# Nanobody substitutions against arsenate reductase

The target is arsenate reductase from Pseudomonadota.

Target sequence: MSYTILHNPNCSTSRKGLDLLKEAGVEPEVRKYMNATERLSVEELKDIAKMMGGVSPRAFMRAKDAPAAGIDADSSDEAIFEAMAENPKLIQRPIGIKGKKAVLGRPPEDLLKLV

Starting nanobody, numbered sequentially: QVQLVESGGGLVQAGDSLRLSCAASGRTSRLYVMAWFRQAPGKEREFVAAINDFVRRTYYADSVRGRFTISKDNAKNTVNLRMNSLKSEDTAIYYCAAEDFVDIDDVYDPKQYKYWGQGTQVTVSS

Predicted structure:
């Protein structure tokens, strides 16, 4: 199974996560989800939440960006998924995906749990 | 404008338990993140625990994990820190801090918090 990293090159934690995978001998497929042609769909985001163990999207949401995306404490999971698809900055990074499992790389060493 | 008032500190013996409380008043709407920091004499203020209701997550410093429990009573706008199995190393002034939004990696950084209480002393004797 290939390893995919959802990556933002402008994020130091995301860069560290990618470096850790390479140091461990993993050459992941890199998805730069901030790019218009590589953005995550609502369906993909729901799959990620499922692969993390059936979590709320709040588990991989950037809280400081939520107000600008129209998300508050009472917003539904569906509203958050829709907001993430429209505003990819709202997605916390990096995220590792391998097979049917996903992990948030915070700290970035957590990406190695799927290796 | 948010005011934080800590209570529950005191002198205890090693192995004892203690419960700290922090009551928030003023503009408490959207006050999603509440944290405890502590400062021993001659040391920098260090992170103890936080609760972030916006992302529904709790955080603990490694030195207190398994011994301390943070919880929040939203009806009373109060955060509590139950401290079990206290050690002399836990002796410090404990500060309550709060902020509207703090990202996952930033909860540990005291510079992220705008609102602070005046602190409550916890002293653990051998």
């Amino acid at each position: 199974m290939s390893y995919t990293i959802l990556h933002n090159p402008n994020c130091s934690t995301s860069r560290k996560g990618l470096d850790l995978l390479k140091e461990a001998g993993v050459e992941p497929e890199v998805r730069k989800y901030m790019n218009a042609t590589e953005r995550l769909s609502v369906e993909e985001l729901k799959d990620i939440a499922k692969m993390m163990g059936g979590v709320s999207p709040r588990a991989f949401m950037r809280a400081k960006d939520a107000p600008a995306a129209g998300i508050d404490a009472d917003s539904s999971d569906e509203a958050i998924f829709e907001a993430m698809a429209e505003n990819p900055k709202l997605i916390q990074r990096p995220i590792g995906i391998k097979g049917k499992k996903a992990v948030l790389g915070r700290p970035p060493e957590d990406l190695l749990k799927l290796v | 404008q948010v005011q934080l008032v800590e209570s529950g500190g005191g002198l205890v013996q090693a192995g004892d338990s203690l419960r700290l409380s922090c009551a928030a008043s003023g503009r408490t709407s959207r006050l999603y993140v509440m944290a405890w920091f502590r400062q021993a004499p001659g040391k920098e203020r260090e992170f103890v625990a936080a609760i972030n209701d916006f992302v529904r997550r709790t955080y603990y410093a490694d030195s207190v994990r398994g011994r301390f429990t943070i919880s929040k009573d939203n009806a009373k706008n109060t955060v509590n820190l139950r401290m079990n199995s206290l050690k002399s190393e836990d002796t410090a002034i404990y500060y309550c801090a709060a902020e509207d939004f703090v990202d996952i990696d930033d909860v540990y950084d005291p510079k992220q918090y705008k609102y602070w209480g005046q602190g409550t002393q916890v002293t653990v004797s051998s």

All structures and outcomes described here were predicted by computer, and none has been tested experimentally.

## D103W

The first candidate replaced the binder's D103, in CDR3, with tryptophan. The aspartate hydrogen-bonded to the backbone of target A63 and K64 and lay against K64.

The substitution was predicted to be very damaging, and the starting design remained the incumbent. No reliable pose emerged. A small carboxylate is well suited to accepting hydrogen bonds from backbone amides, a job that a bulky indole probably could not take over.

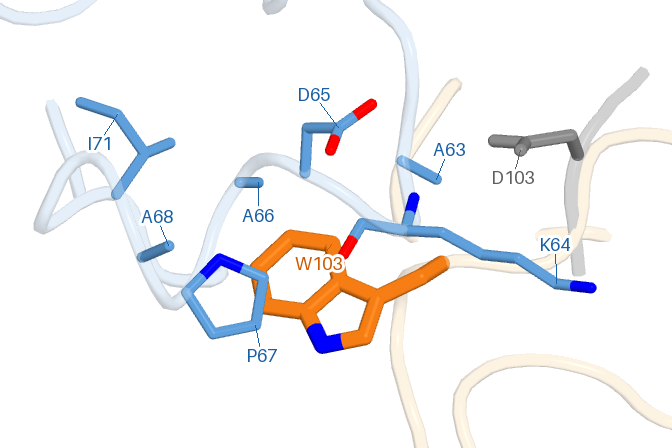
D103W overlaid on the earlier pose near target A63, K64 and P67, with the old side chain in gray, the new one in orange and target residues in blue. Each close-up shows one of several predicted models, with close polar atoms joined by dashes; the discussion ignores those that don't recur across predictions.

## Y32F

In CDR1, the binder's Y32 rested against A73 in a target loop. Phenylalanine kept its ring and removed its hydroxyl.

Predicted affinity was lower, so the incumbent stayed. The candidate could not be placed with confidence, and the contact with A73 does not explain why the hydroxyl should matter.

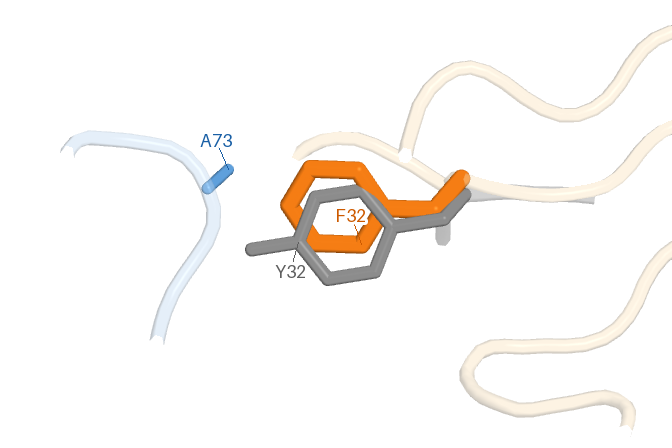
Y32F superimposed on the earlier pose beside target A73.

## F54W and D103S

This candidate enlarged the binder's F54 in CDR2 and shortened D103. F54 made a backbone hydrogen bond to target R58 and touched M61, A63, A66, I71, D72 and A73, while D103 bonded to the backbone of target A63 and K64.

Together they were expected to hurt badly, and neither was kept. The binding mode was uncertain. Crowding at 54 and the missing carboxylate at 103 were both plausible causes.

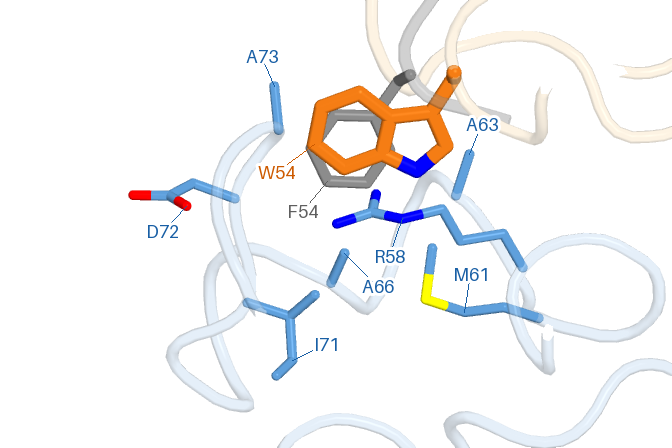
F54W among target R58, M61, A63, I71 and A73.

## F54I

Here the binder's F54, whose ring spanned the target surface from M61 to A73, became the smaller, branched isoleucine.

This was predicted to boost binding, and the candidate became the incumbent. I54 kept the backbone hydrogen bond to target R58 and touched A63, D72 and A73, but not M61, A66 or I71. The binder's F101 also lost contact with target K64. A compact hydrophobic group may have let CDR2 sit more comfortably, even though it covered less of the target.

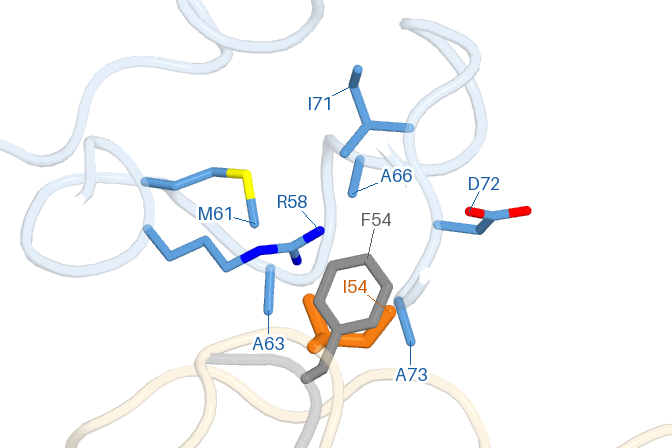
F54I with target R58, M61, A63, D72 and A73.

## R56K and D105G

In the new incumbent, the binder's R56 lay against target R58, despite their like charges, and hydrogen-bonded to the backbone of target A73. Binder D105 formed a salt bridge with target R106. They were changed to lysine and glycine, respectively.

The pair was predicted to be very harmful and was dropped. No dependable pose was found. Lysine keeps arginine's charge but not its hydrogen-bonding geometry, and glycine cannot form a salt bridge, so either could have been responsible.

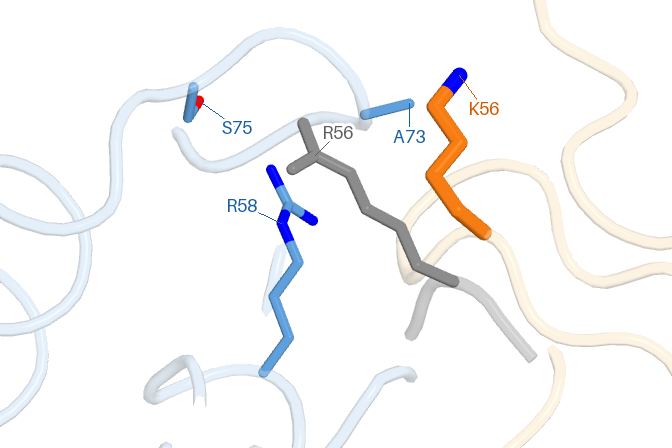
R56K overlaid on the earlier pose near target R58, A73 and S75.

## R56K and Q112N

Lysine again replaced the binder's R56, next to target R58 and A73. This time its partner was a shortening of Q112 in CDR3, which hydrogen-bonded to target K64.

Predicted affinity fell far below the incumbent's, and the placement was again unreliable. Asparagine may have been too short to reach K64. Suspicion also fell on R56K, which both candidates shared, although it was never tested alone.

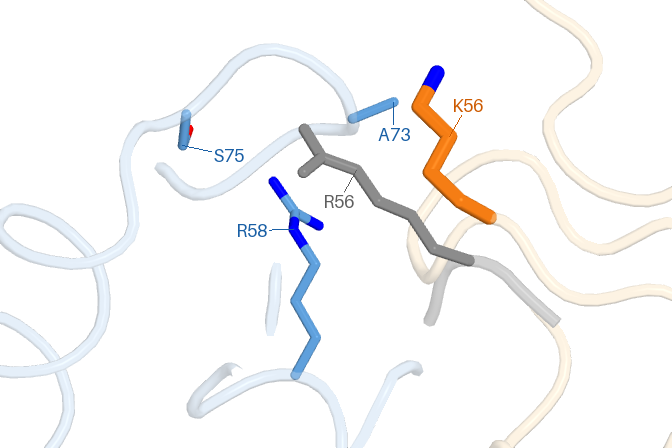
R56K superimposed on the earlier pose, with target R58, A73 and S75.

## F101R and V102I

Neighboring CDR3 residues changed together. The binder's F101, which lay against target A63 and P67, became arginine, and V102, which only grazed A63, became isoleucine.

The combination was predicted to be highly advantageous and took over as incumbent, carrying F54I with it.

The binder shifted on the target. R101 made no consistent contact, whereas I102 settled against target P67 and D72. In CDR2, V55 gained contact with target M61 and A63, and R57 reached target L104. Binder I54 moved off A63 and D72, and R56 lost its hydrogen bond to A73. Removing the ring and extending its neighbor may have allowed both loops to fit better, but the credit could not be divided between the substitutions.

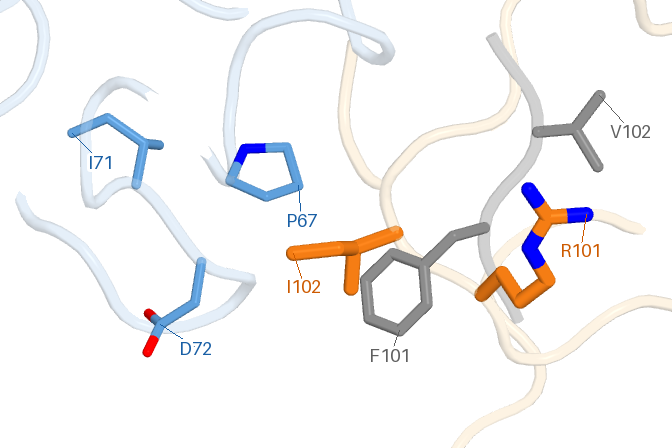
V102I and F101R with target P67, I71 and D72, the old binder overlaid on the new pose.

## I102R and D103S

In the shifted pose, the binder's I102 touched target P67 and D72, and D103 lay against target K64 and P67. This candidate made them arginine and serine.

The substitutions were predicted to diminish binding sharply and were discarded. Although an arginine might have paired with target D72, no convincing complex formed in the model. Losing nonpolar packing on the proline, losing a negative charge beside the lysine, or both could account for this.

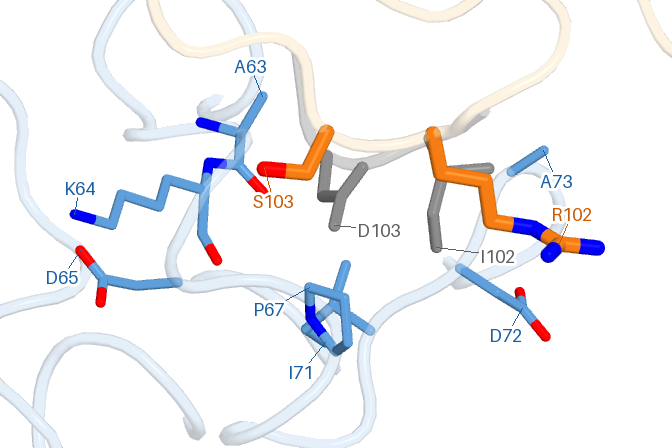
I102R and D103S overlaid on the earlier pose near target K64, P67 and D72.

## Y32Q and D105F

Glutamine replaced the binder's Y32, still against target A73, and phenylalanine replaced D105. That aspartate now touched target R62, A63 and K64 and made the hydrogen bonds to the A63 and K64 backbone that D103 had made at the start.

Predicted affinity was much lower, leaving the incumbent in place. The pose was unresolved. A phenyl ring cannot replace those hydrogen bonds, but the loss of the tyrosine may also have contributed.

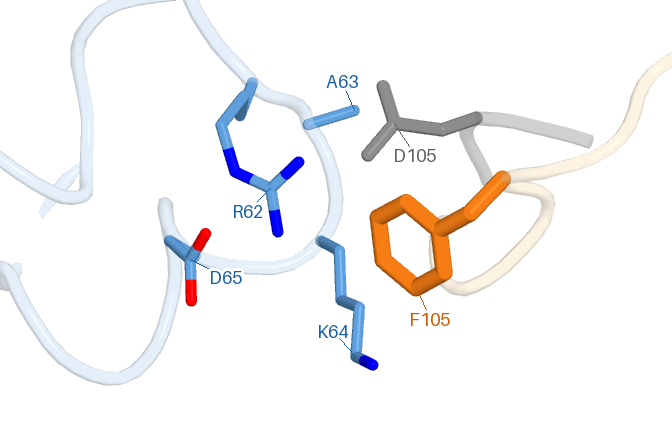
D105F superimposed on the earlier pose beside target R62, A63 and K64.

## I54E and R56Q

Both substitutions lay in the binder's CDR2. I54 touched target A73 and made its backbone hydrogen bond to target R58, while R56 lay along target S56 and R58.

The pair was expected to hurt severely and was not adopted. Glutamine removed the like-charge pairing with R58, yet the candidate had no trustworthy pose. Glutamate may have been ill suited to a nonpolar contact with alanine, or the arginine's packing may have outweighed its repulsion.

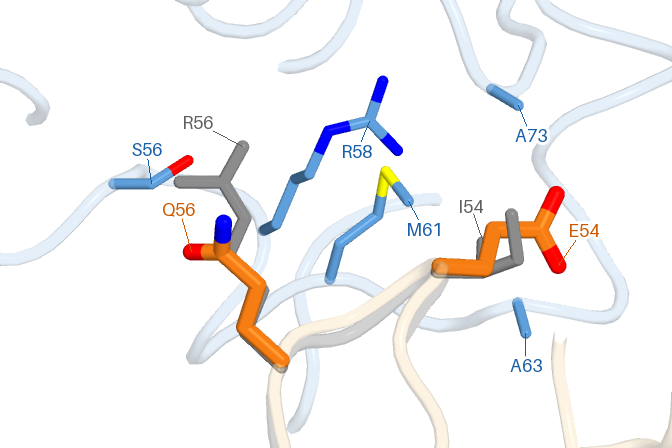
I54E and R56Q overlaid on the earlier pose near target S56, R58 and A73.

## R57N

The binder's R57 reached from CDR2 to L104 on a target strand. It was replaced by asparagine.

This substitution was predicted to be harmful, and arginine was retained. N57 no longer met L104 and merely brushed target A59. Arginine's long stem can pack against a leucine, and asparagine probably lacked the reach.

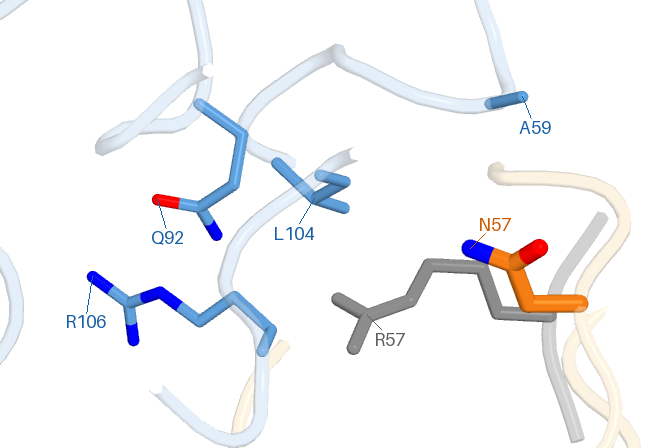
R57N with target A59, Q92, L104 and R106.

## V55T

The binder's V55 sat against target M61 and A63. Threonine kept nearly the same shape but exchanged a methyl group for a hydroxyl.

Small as it was, the change was predicted to be very damaging, and the incumbent stood. T55 only skimmed target R58, A59, M61 and A63. Binder R57 also lost target L104, and I102 lost target D72. A polar group on this nonpolar patch seems to have loosened the fit of both loops.

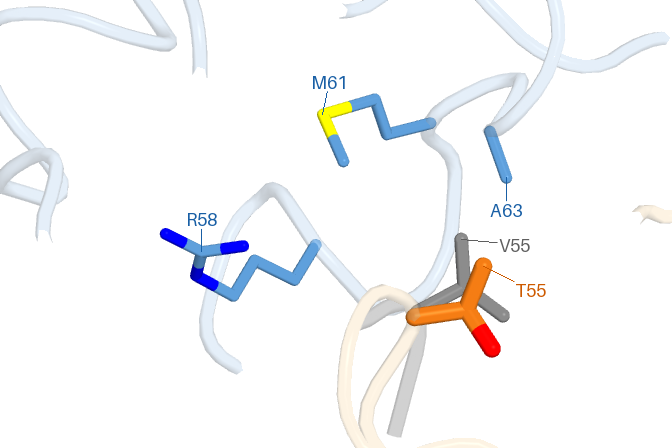
V55T beside target R58, M61 and A63.

## R56W and I104Y

This candidate introduced aromatic rings at binder R56, which lay against target S56 and R58, and at binder I104 in CDR3, which had only glancing contact with target A63.

The rings were predicted to diminish binding greatly, and neither was carried forward. With no reliable pose, the cause remained open, though either bulky group might have obstructed the close approach of its loop.

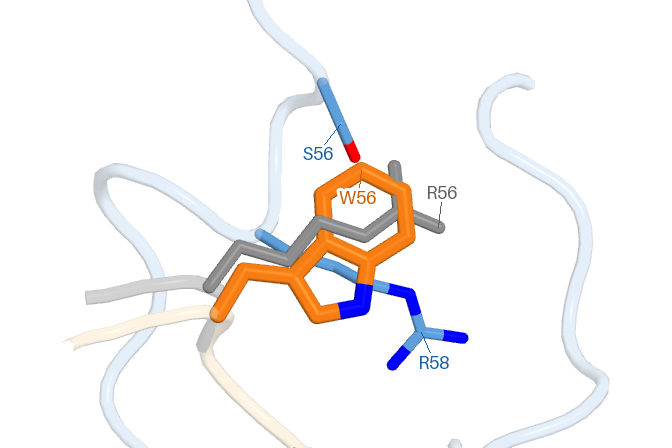
R56W next to target S56 and R58.

## V55Q

The binder's V55, in contact with target M61 and A63, was next exchanged for the longer, polar glutamine.

Predicted affinity was far lower, so valine stayed. Q55 touched target A63, hydrogen-bonded to the backbone of M61 and formed a backbone-to-backbone bond with A59. These new bonds evidently did not make up for valine's packing on M61. As with threonine, the likely lesson was that this site preferred a compact nonpolar group.

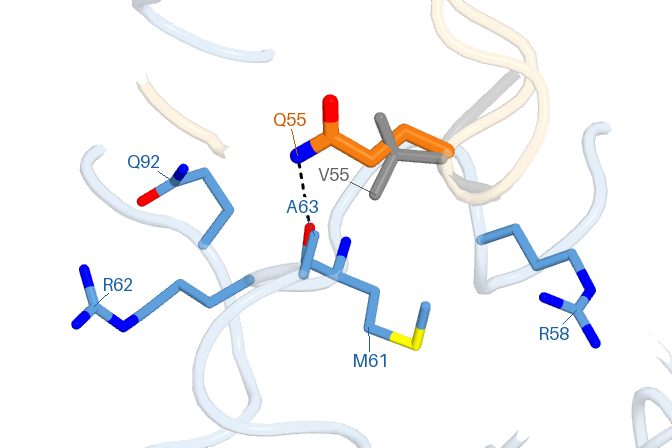
V55Q with target R58, M61, R62 and A63.

## D103W in the shifted pose

Tryptophan was tried again at the binder's D103, which now lay against target K64 and P67 without its original backbone hydrogen bonds.

The substitution was once more predicted to be very harmful and was set aside. No pose could be assigned with confidence. Lost hydrogen bonds to the target could not be the explanation here, which suggested that small size or negative charge beside K64 mattered as well.

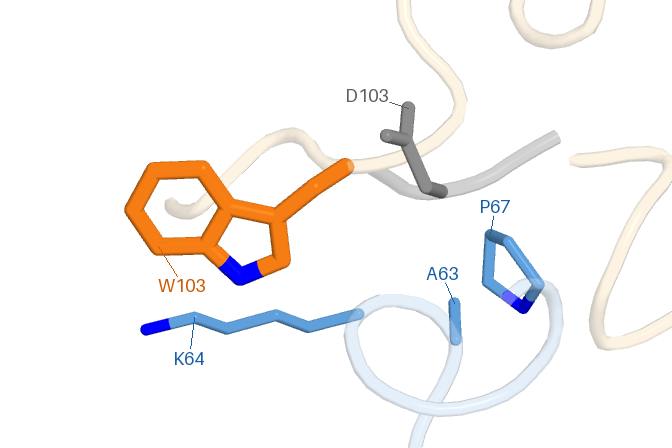
D103W near target A63, K64 and P67.

## Y32R

Arginine replaced the binder's Y32, exchanging the ring against target A73 for a flexible, charged chain.

This was expected to hurt considerably, and the incumbent was unchanged. The candidate's placement was uncertain. Since phenylalanine had also lowered predicted affinity, both ring and hydroxyl may have been useful, though the contacts did not show how.

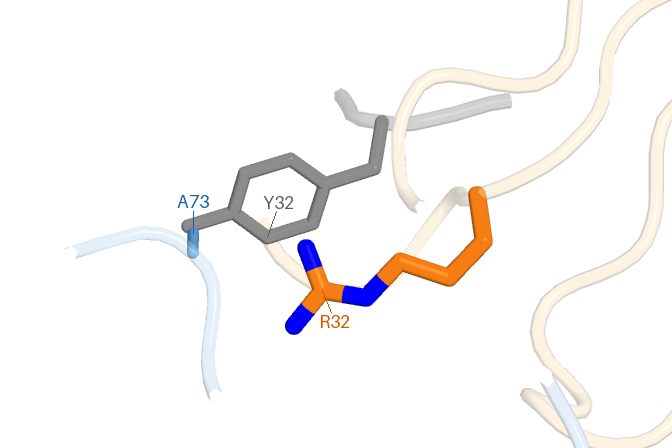
Y32R beside target A73.

## R57P

Proline replaced the binder's R57, whose side chain rested on target L104.

Predicted affinity was much lower, and the candidate was rejected. It yielded no credible pose. Like asparagine, proline was probably too short to reach L104, and its constrained backbone may also have distorted CDR2.

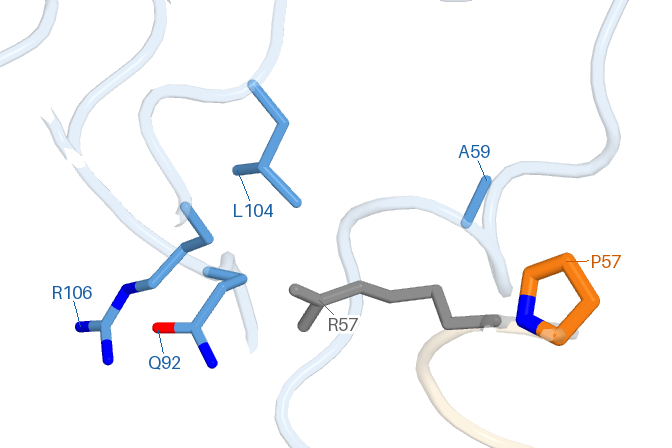
R57P overlaid on the earlier pose near target A59, Q92, L104 and R106.

## The best design

The best design overall carried F54I, F101R and V102I. Its predicted affinity was much higher than that of the starting nanobody, and its interface was modelled with confidence.

Final sequence: QVQLVESGGGLVQAGDSLRLSCAASGRTSRLYVMAWFRQAPGKEREFVAAINDIVRRTYYADSVRGRFTISKDNAKNTVNLRMNSLKSEDTAIYYCAAEDRIDIDDVYDPKQYKYWGQGTQVTVSS

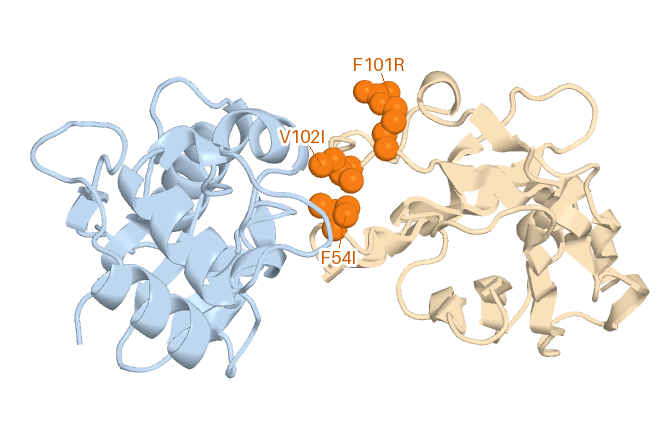
The whole final complex, with the target in pale blue, the binder in pale orange and side chains that differ from the start as orange spheres.

## What the predictions favor against this target

The predictions favored compact hydrophobic side chains at the center of the interface: binder I54 against target A73, V55 against M61 and A63, and I102 against P67 and D72. The evidence was clearest at 55, where even threonine was costly, and at 54, where isoleucine outdid phenylalanine. I102 arrived together with R101, which made no stable contact of its own.

Around target R62, A63, K64 and P67, the favored partners were small and acidic. Binder D105 hydrogen-bonded to the backbone of A63 and K64, and D103 lay against K64 and P67, although only D103 was changed on its own.

The remaining contacts called for a tyrosine at binder position 32, against target A73, and a long side chain at 57, where arginine reached target L104. Binder R56 stayed beside target S56 and R58 despite the like charge, but every replacement had come with a second substitution.

The predictions argued against polar residues at 55, tryptophan at 103, short side chains at 57 and replacing Y32. Overall, they favored a close nonpolar fit over added bulk or extra hydrogen bonds.